Student: The target is a BIG2 domain-containing protein from Longimicrobium: MQRRTRWTALLLTAAVTAGGAAACGDPLRPYPQFTINPRAVNVARGATVPVKIVLAGPNKSESWTVESGNPAVATVVQTETGATVSGASTGSTRLYVVTRTEGFGTVRDSATINVAP

The starting binder is a nanobody: QVQLVETGGGLVQAGGSLRLSCAASGRSISDYYIAWFRQAPGTEREFVALIFTEGGAKYADSVKGRFVISRDNDKNMAYLQMNSLKSEDTAIYYCGAKNAYRGGFLYRPESYDYWGQGTQVTVSS

The two are predicted to dock like this:
């Protein structure tokens, strides 16, 4: 019988059914997205660490901008390749990033910031 | 308050070079993004170049490879080296400063907190 053939690809096609996310639209359609690395930023009080931020996907965007959710806890400053995060006071806040794109409107993302004692 | 003064403009032949300076006073520019914009008669002020607080830079496509922005925070200065100048580079060049701790879109003149009075660059063919 033909079940012993080179058609082990049928197991791969069964894995495709797990990707049928009809409710969320087409996952293969390109969309502008930020990549933030790391997504959980740990920084000591008085220290500064870098965060890499990349906007990928279709359509030109304007420049993007960064902002701290609470500058009393941590400050953020945009750089050529992303941002730097400086710890001010022990606590948690977020790094926010936003741009505007033609065709997709406003695109947002964020990362956690934790400032150690 | 930050006061900005541009110098170094003038008349230059096409293919020539100029170096613009932006002198800041009142406060250190170490907390500011510094950008150059330019405006030709009958046009809106357009983005030319931007330098981040750490020294990374962004350029308009029309000037990439010809212009170099730099900063010297100890002297409270920023500079625009303009090489291979073309007649379409003729404009008034403005230095702007934007607080790095506030959000804002960096290619828009409205995002900048302080401006100089401008310096004329004229490129003759």
């Amino acid at each position: 019988m033909q079940r012993r053939t080179r058609w082990t690809a049928l197991l791969l096609t069964a894995a495709v059914t797990a990707g049928g996310a009809a409710a969320c639209g087409d996952p293969l359609r390109p969309y502008p997205q930020f990549t933030i690395n790391p997504r959980a930023v740990n920084v000591a009080r008085g220290a500064t660490v870098p965060v890499k931020i990349v906007l990928a996907g279709p359509n030109k965007s304007e420049s993007w901008t960064v902002e701290s959710g609470n500058p009393a806890v941590a400050t953020v400053v945009q750089t050529e390749t992303g941002a730097t995060v400086s710890g001010a006071s022990t606590g948690s806040t977020r790094l926010y990033v936003v741009t505007r794109t033609e065709g997709f409107g406003t695109v947002r993302d964020s990362a956690t910031i934790n400032v150690a004692p | 308050q930050v006061q900005l003064v541009e110098t170094g403009g003038g008349l230059v032949q096409a293919g020539g070079s100029l170096r613009l300076s932006c002198a800041a006073s009142g406060r250190s520019i170490s907390d500011y993004y510094i950008a150059w914009f330019r405006q030709a008669p009958g046009t809106e002020r357009e983005f030319v170049a931007l330098i981040f607080t750490e020294g990374g830079a962004k350029y308009a496509d029309s000037v990439k490879g010809r212009f170099v922005i730099s900063r010297d925070n100890d002297k409270n200065m920023a500079y625009l080296q303009m090489n291979s100048l073309k007649s379409e580079d003729t404009a008034i060049y403005y230095c702007g400063a934007k607080n790095a701790y506030r959000g804002g879109f960096l290619y828009r003149p409205e995002s900048y907190d302080y401006w100089g009075q401008g310096t004329q660059v004229t490129v003759s063919s």

Where does it sit?

Tutor: On the target's strands and loops around E62 to E67, T75 to E80 and V98 to R100, numbering each chain sequentially rather than by an antibody scheme. The binder's Y33 in CDR1 and F52 and E54 in CDR2 meet target V77 to E80, while CDR3 reaches across T75, V77, S63, T65, T99 and R100. Every structure and outcome here is a computer prediction, with nothing measured in a lab.

Student: Does G104->T give better affinity than the starting design has?

Tutor: No, far poorer predicted affinity. G104 in CDR3 makes a backbone hydrogen bond to target T65, and with threonine the binder cannot be placed reliably. Perhaps that approach needs glycine's small size or flexibility.

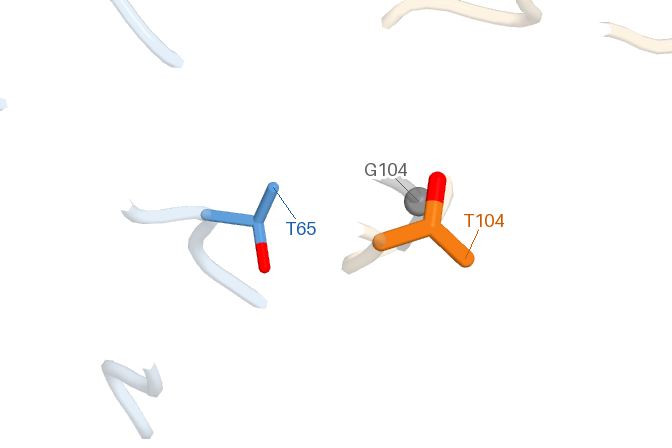
G104->T beside target T65, with the old side chain gray, the new one orange and target residues blue. These views use one predicted model apiece and draw its polar contacts as dashes; only those that persist from model to model count as bonds in the text.

Student: Would A57->R be preferred for engaging the target?

Tutor: Yes, it is predicted to bind better and becomes the incumbent. Both side chains at this CDR2 position only graze target E80, so contacts don't explain the gain. Longer-range attraction to that glutamate may contribute.

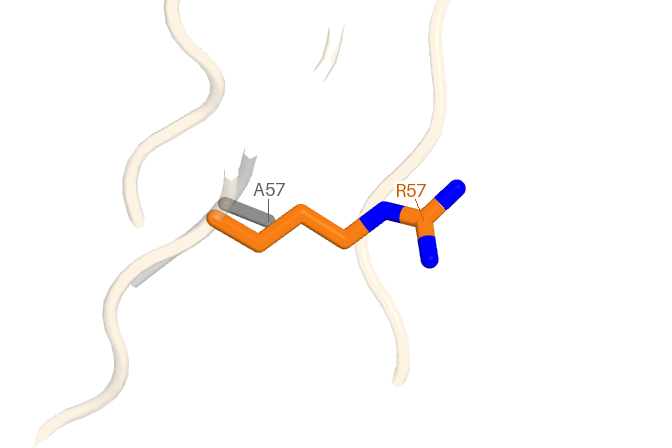
A57->R, with no target residue near enough to draw.

Student: I'm curious whether F52->E holds the target more firmly than the incumbent does.

Tutor: No, far less firmly in the model. The binder's F52 lies against target Q78, T79 and E80, and glutamate leaves no dependable pose. It likely sacrifices that packing while bringing negative charge near E80.

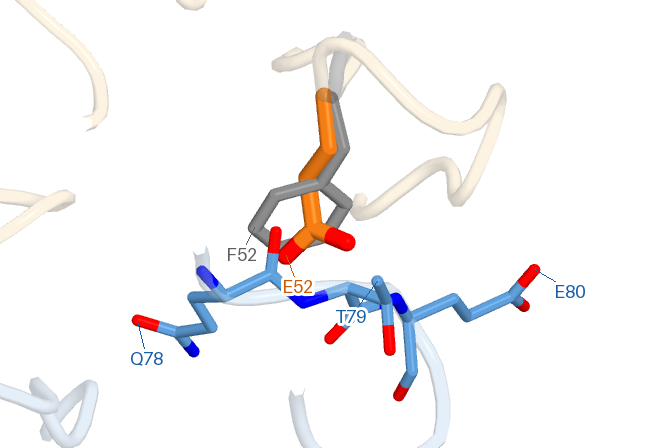
F52->E, overlaid on the earlier pose, with target Q78, T79 and E80.

Student: How does F52->I look for binding?

Tutor: Poor; predicted binding deteriorates sharply, and the placement becomes uncertain. Isoleucine is hydrophobic too, but its branched shape apparently cannot replace a flat ring along target Q78 to E80.

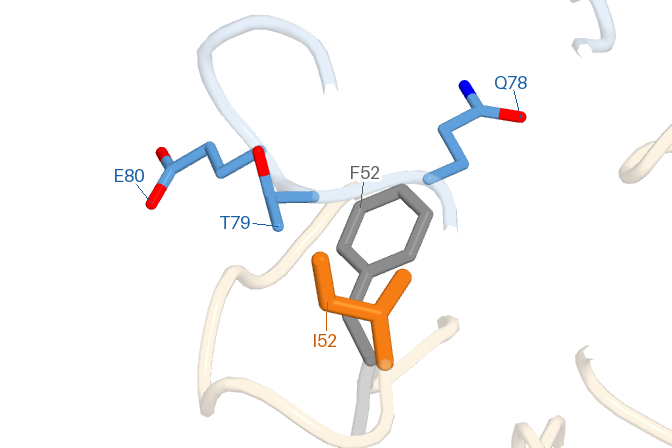
F52->I, overlaid on the earlier pose, with target Q78, T79 and E80.

Student: Is L106->S likely to harm binding?

Tutor: Yes, it is predicted to be harmful. This CDR3 residue loses its backbone hydrogen bond to target S63, and the pose shifts. Binder F105 gains packing and a backbone hydrogen bond at target Q78, but binder Y33 leaves target V77, and binder G104 and F105 lose their contacts with target T65. Leucine may help hold the loop's shape.

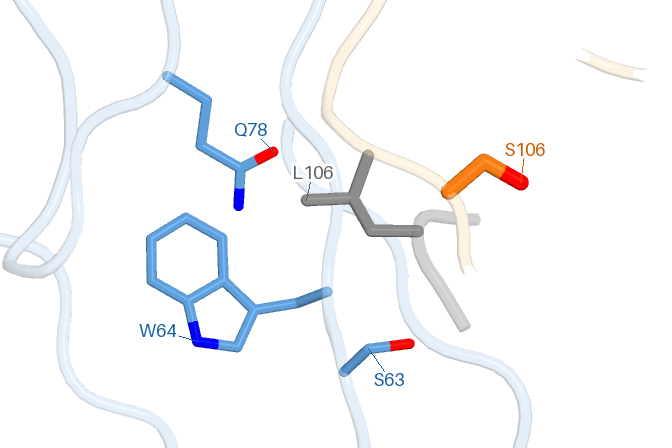
L106->S with target S63, W64 and Q78.

Student: Does F52->W give better affinity than the incumbent has?

Tutor: No, much poorer computed affinity. Tryptophan still rests on target Q78, T79 and E80, so the contacts offer no explanation. The larger ring may simply fit less well.

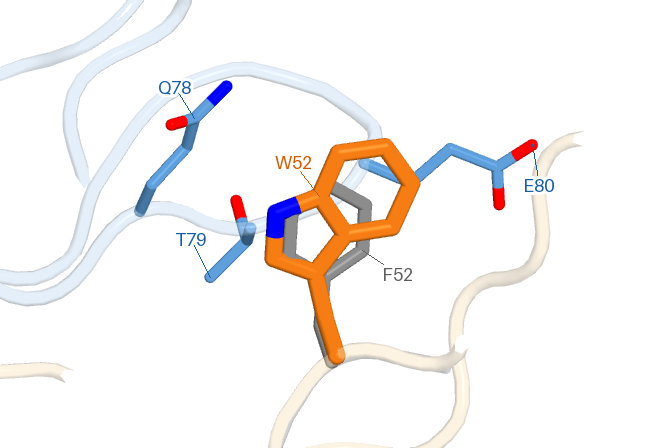
F52->W with target Q78, T79 and E80.

Student: Would Y107->F be preferred over the incumbent?

Tutor: No; neither is predicted to bind better, so tyrosine stays. Both rings sit against target E62 and S63 from CDR3, although a backbone hydrogen bond to S63 disappears. The hydroxyl seems dispensable.

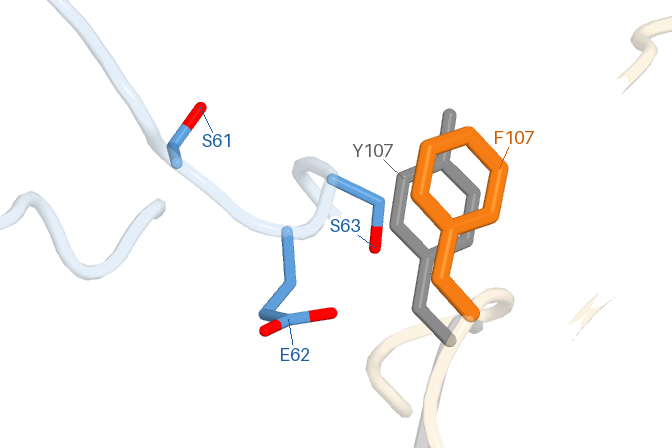
Y107->F with target S61, E62 and S63.

Student: I wonder whether R57->K leaves the target bound more firmly.

Tutor: No, about as firmly by prediction, so arginine stays. Lysine likewise only brushes target E80, which fits the idea that positive charge matters more here than exact shape.

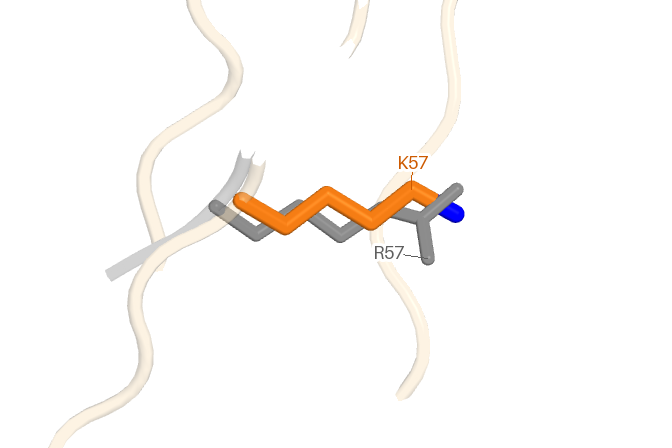
R57->K, with no target residue near enough to draw.

Student: How does G104->Y look?

Tutor: Poor; modelled binding deteriorates greatly. Where glycine hydrogen-bonds to target T65, tyrosine yields no trustworthy pose. Like threonine, it probably crowds the interface or distorts the loop.

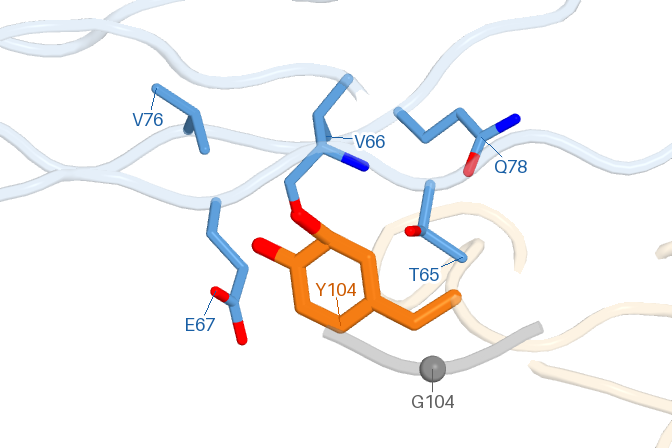
G104->Y with target T65, V66, E67, V76 and Q78.

Student: Is F52->K likely to be harmful?

Tutor: Yes, it is expected to be very harmful. The ring's packing on target Q78 to E80 gives way to an uncertain pose. Even a charge complementary to E80 apparently cannot make up for phenylalanine's fit.

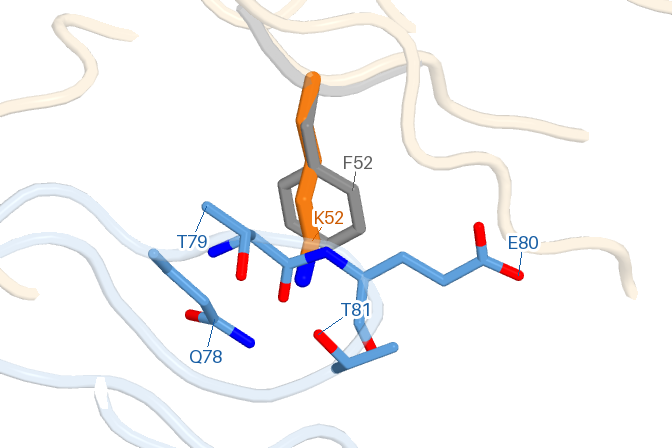
F52->K, overlaid on the earlier pose, with target Q78 through T81.

Student: Does G103->A give better affinity?

Tutor: Yes, better predicted affinity, and it joins R57 in the incumbent. This CDR3 glycine only skims target T65, V66 and E67, whereas alanine packs against E67. Binder R57 also gains a backbone hydrogen bond to target E80. The methyl group may fill a small gap or steady the loop.

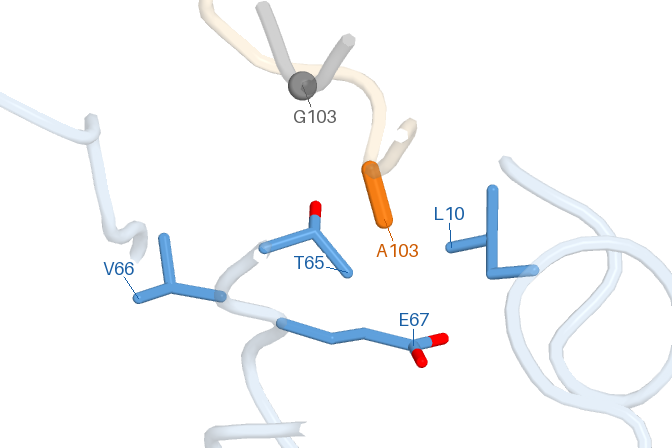
G103->A with target L10, T65, V66 and E67.

Student: Would Y33->N + Y107->R be preferred over that incumbent?

Tutor: Yes, the pair is predicted to bind better, and both swaps carry forward. Binder Y33 lies against target V77 and Q78 and hydrogen-bonds to Q78's backbone, while N33 has no consistent contact. Binder R107 packs against target E62 and S63, where Y107 in that incumbent meets only S63. Positive charge near E62 plausibly helps, but this round cannot assign credit to either swap.

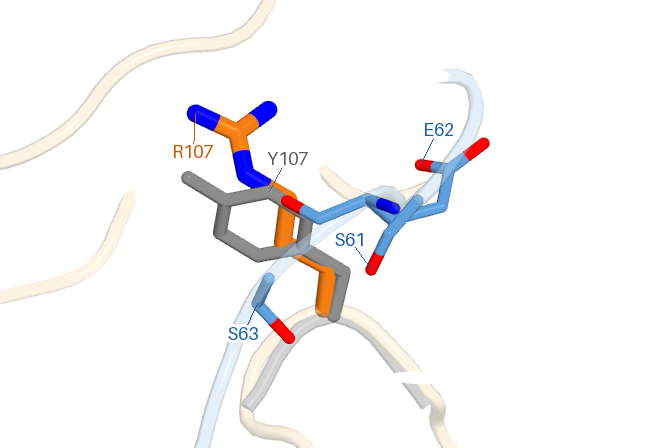
Y107->R with target S61, E62 and S63.

Student: I'm curious whether Y101->L + F105->N holds the target more firmly.

Tutor: No, far less firmly in the model. In CDR3, Y101 rests on target T75 and V77, and F105 spans target W64, T65, V98, T99 and R100. Their replacements make only glancing contacts, and binder G104 loses its hydrogen bond to target T65. Lost aromatic packing is a likely cause, though the swaps' shares can't be separated.

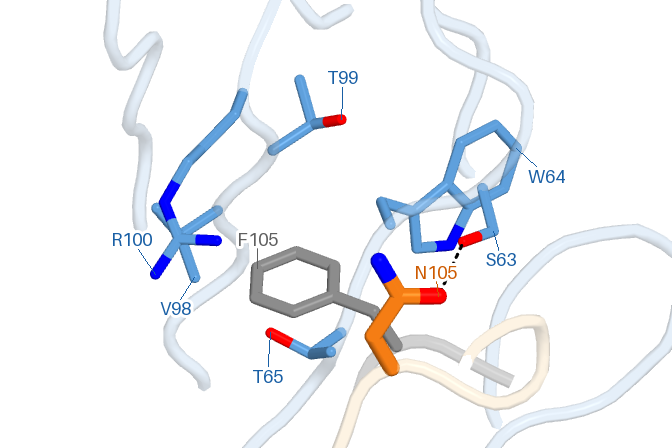
F105->N with target S63 through T65 and V98 through R100.

Student: How does G56->L look for binding?

Tutor: Poor; predicted binding falls steeply, with no reliable pose. G56 in CDR2 hardly reaches target E80, so lost contact explains little. Leucine may crowd the target or strain a turn that suits glycine.

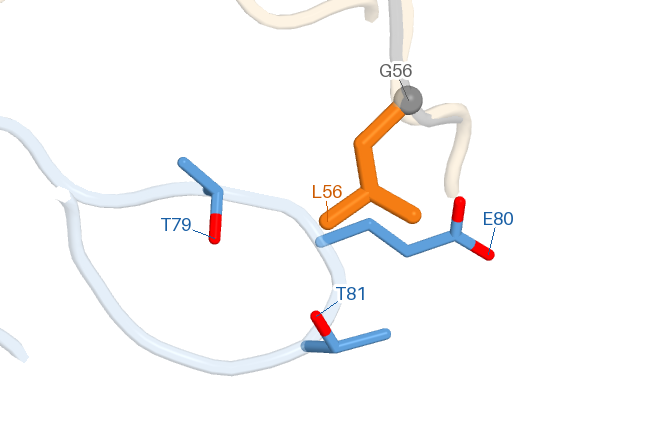
G56->L, overlaid on the earlier pose, with target T79, E80 and T81.

Student: Is Y101->W likely to be harmful?

Tutor: Yes, severely so by prediction. Tyrosine fits against target T75 and V77, but tryptophan leaves the binder's placement in doubt. Its double ring may be too bulky there.

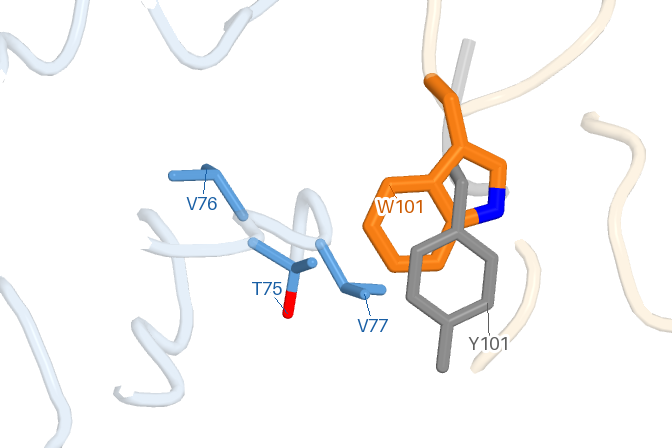
Y101->W with target T75, V76 and V77.

Student: Does F105->Y give better affinity than the incumbent has?

Tutor: No, poorer computed affinity. The ring keeps target W64, T65, T99 and R100 but loses V98. The added hydroxyl may be unwelcome near that nonpolar side chain.

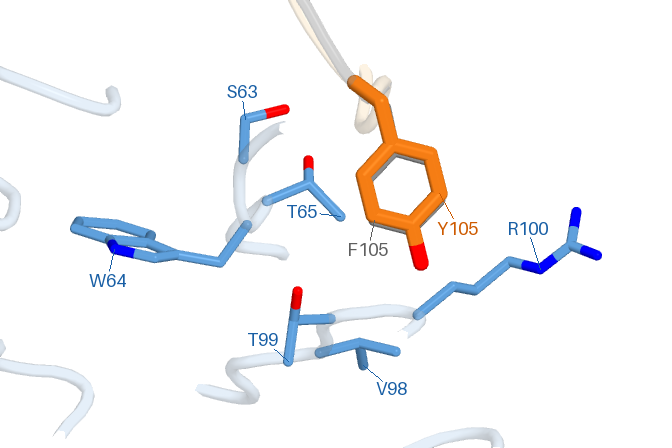
F105->Y with target S63 through T65 and V98 through R100.

Student: Which design comes out best overall?

Tutor: The one carrying Y33->N + A57->R + G103->A + Y107->R, which has a confidently modelled interface and is predicted to bind far better than the start: QVQLVETGGGLVQAGGSLRLSCAASGRSISDYNIAWFRQAPGTEREFVALIFTEGGRKYADSVKGRFVISRDNDKNMAYLQMNSLKSEDTAIYYCGAKNAYRAGFLRRPESYDYWGQGTQVTVSS

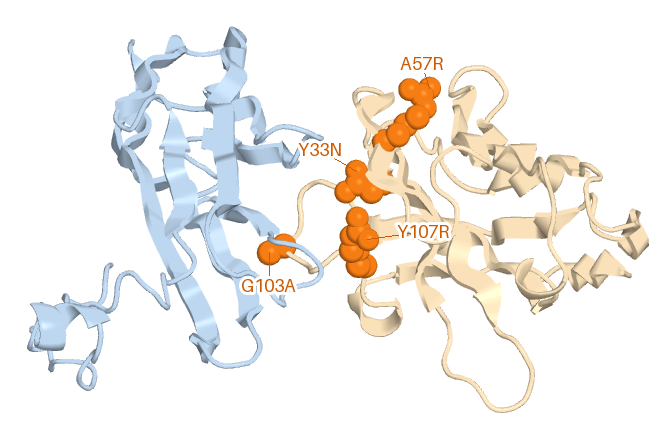
The whole final complex, target pale blue and binder pale orange, with side chains that differ from the start as orange spheres.

Student: What does this target want from a binder?

Tutor: The predictions favor closely fitted aromatic rings: binder F52 on target Q78 to E80, binder Y101 on target T75 and V77, and binder F105 across target W64, T65 and V98 to R100. Binder E54 and K58 also contact the target's E80 loop, though neither is varied.

In the binder's loops, they favor glycine at 56 and 104, alanine at 103, leucine over serine at 106, and a positive side chain at 57, near target E80. Binder R107, beside target E62, is supported only together with binder N33.

They argue against adding bulk at binder positions 56 or 104, putting a charged or branched side chain at 52, enlarging 52 or 101 to tryptophan, and adding a hydroxyl at 105.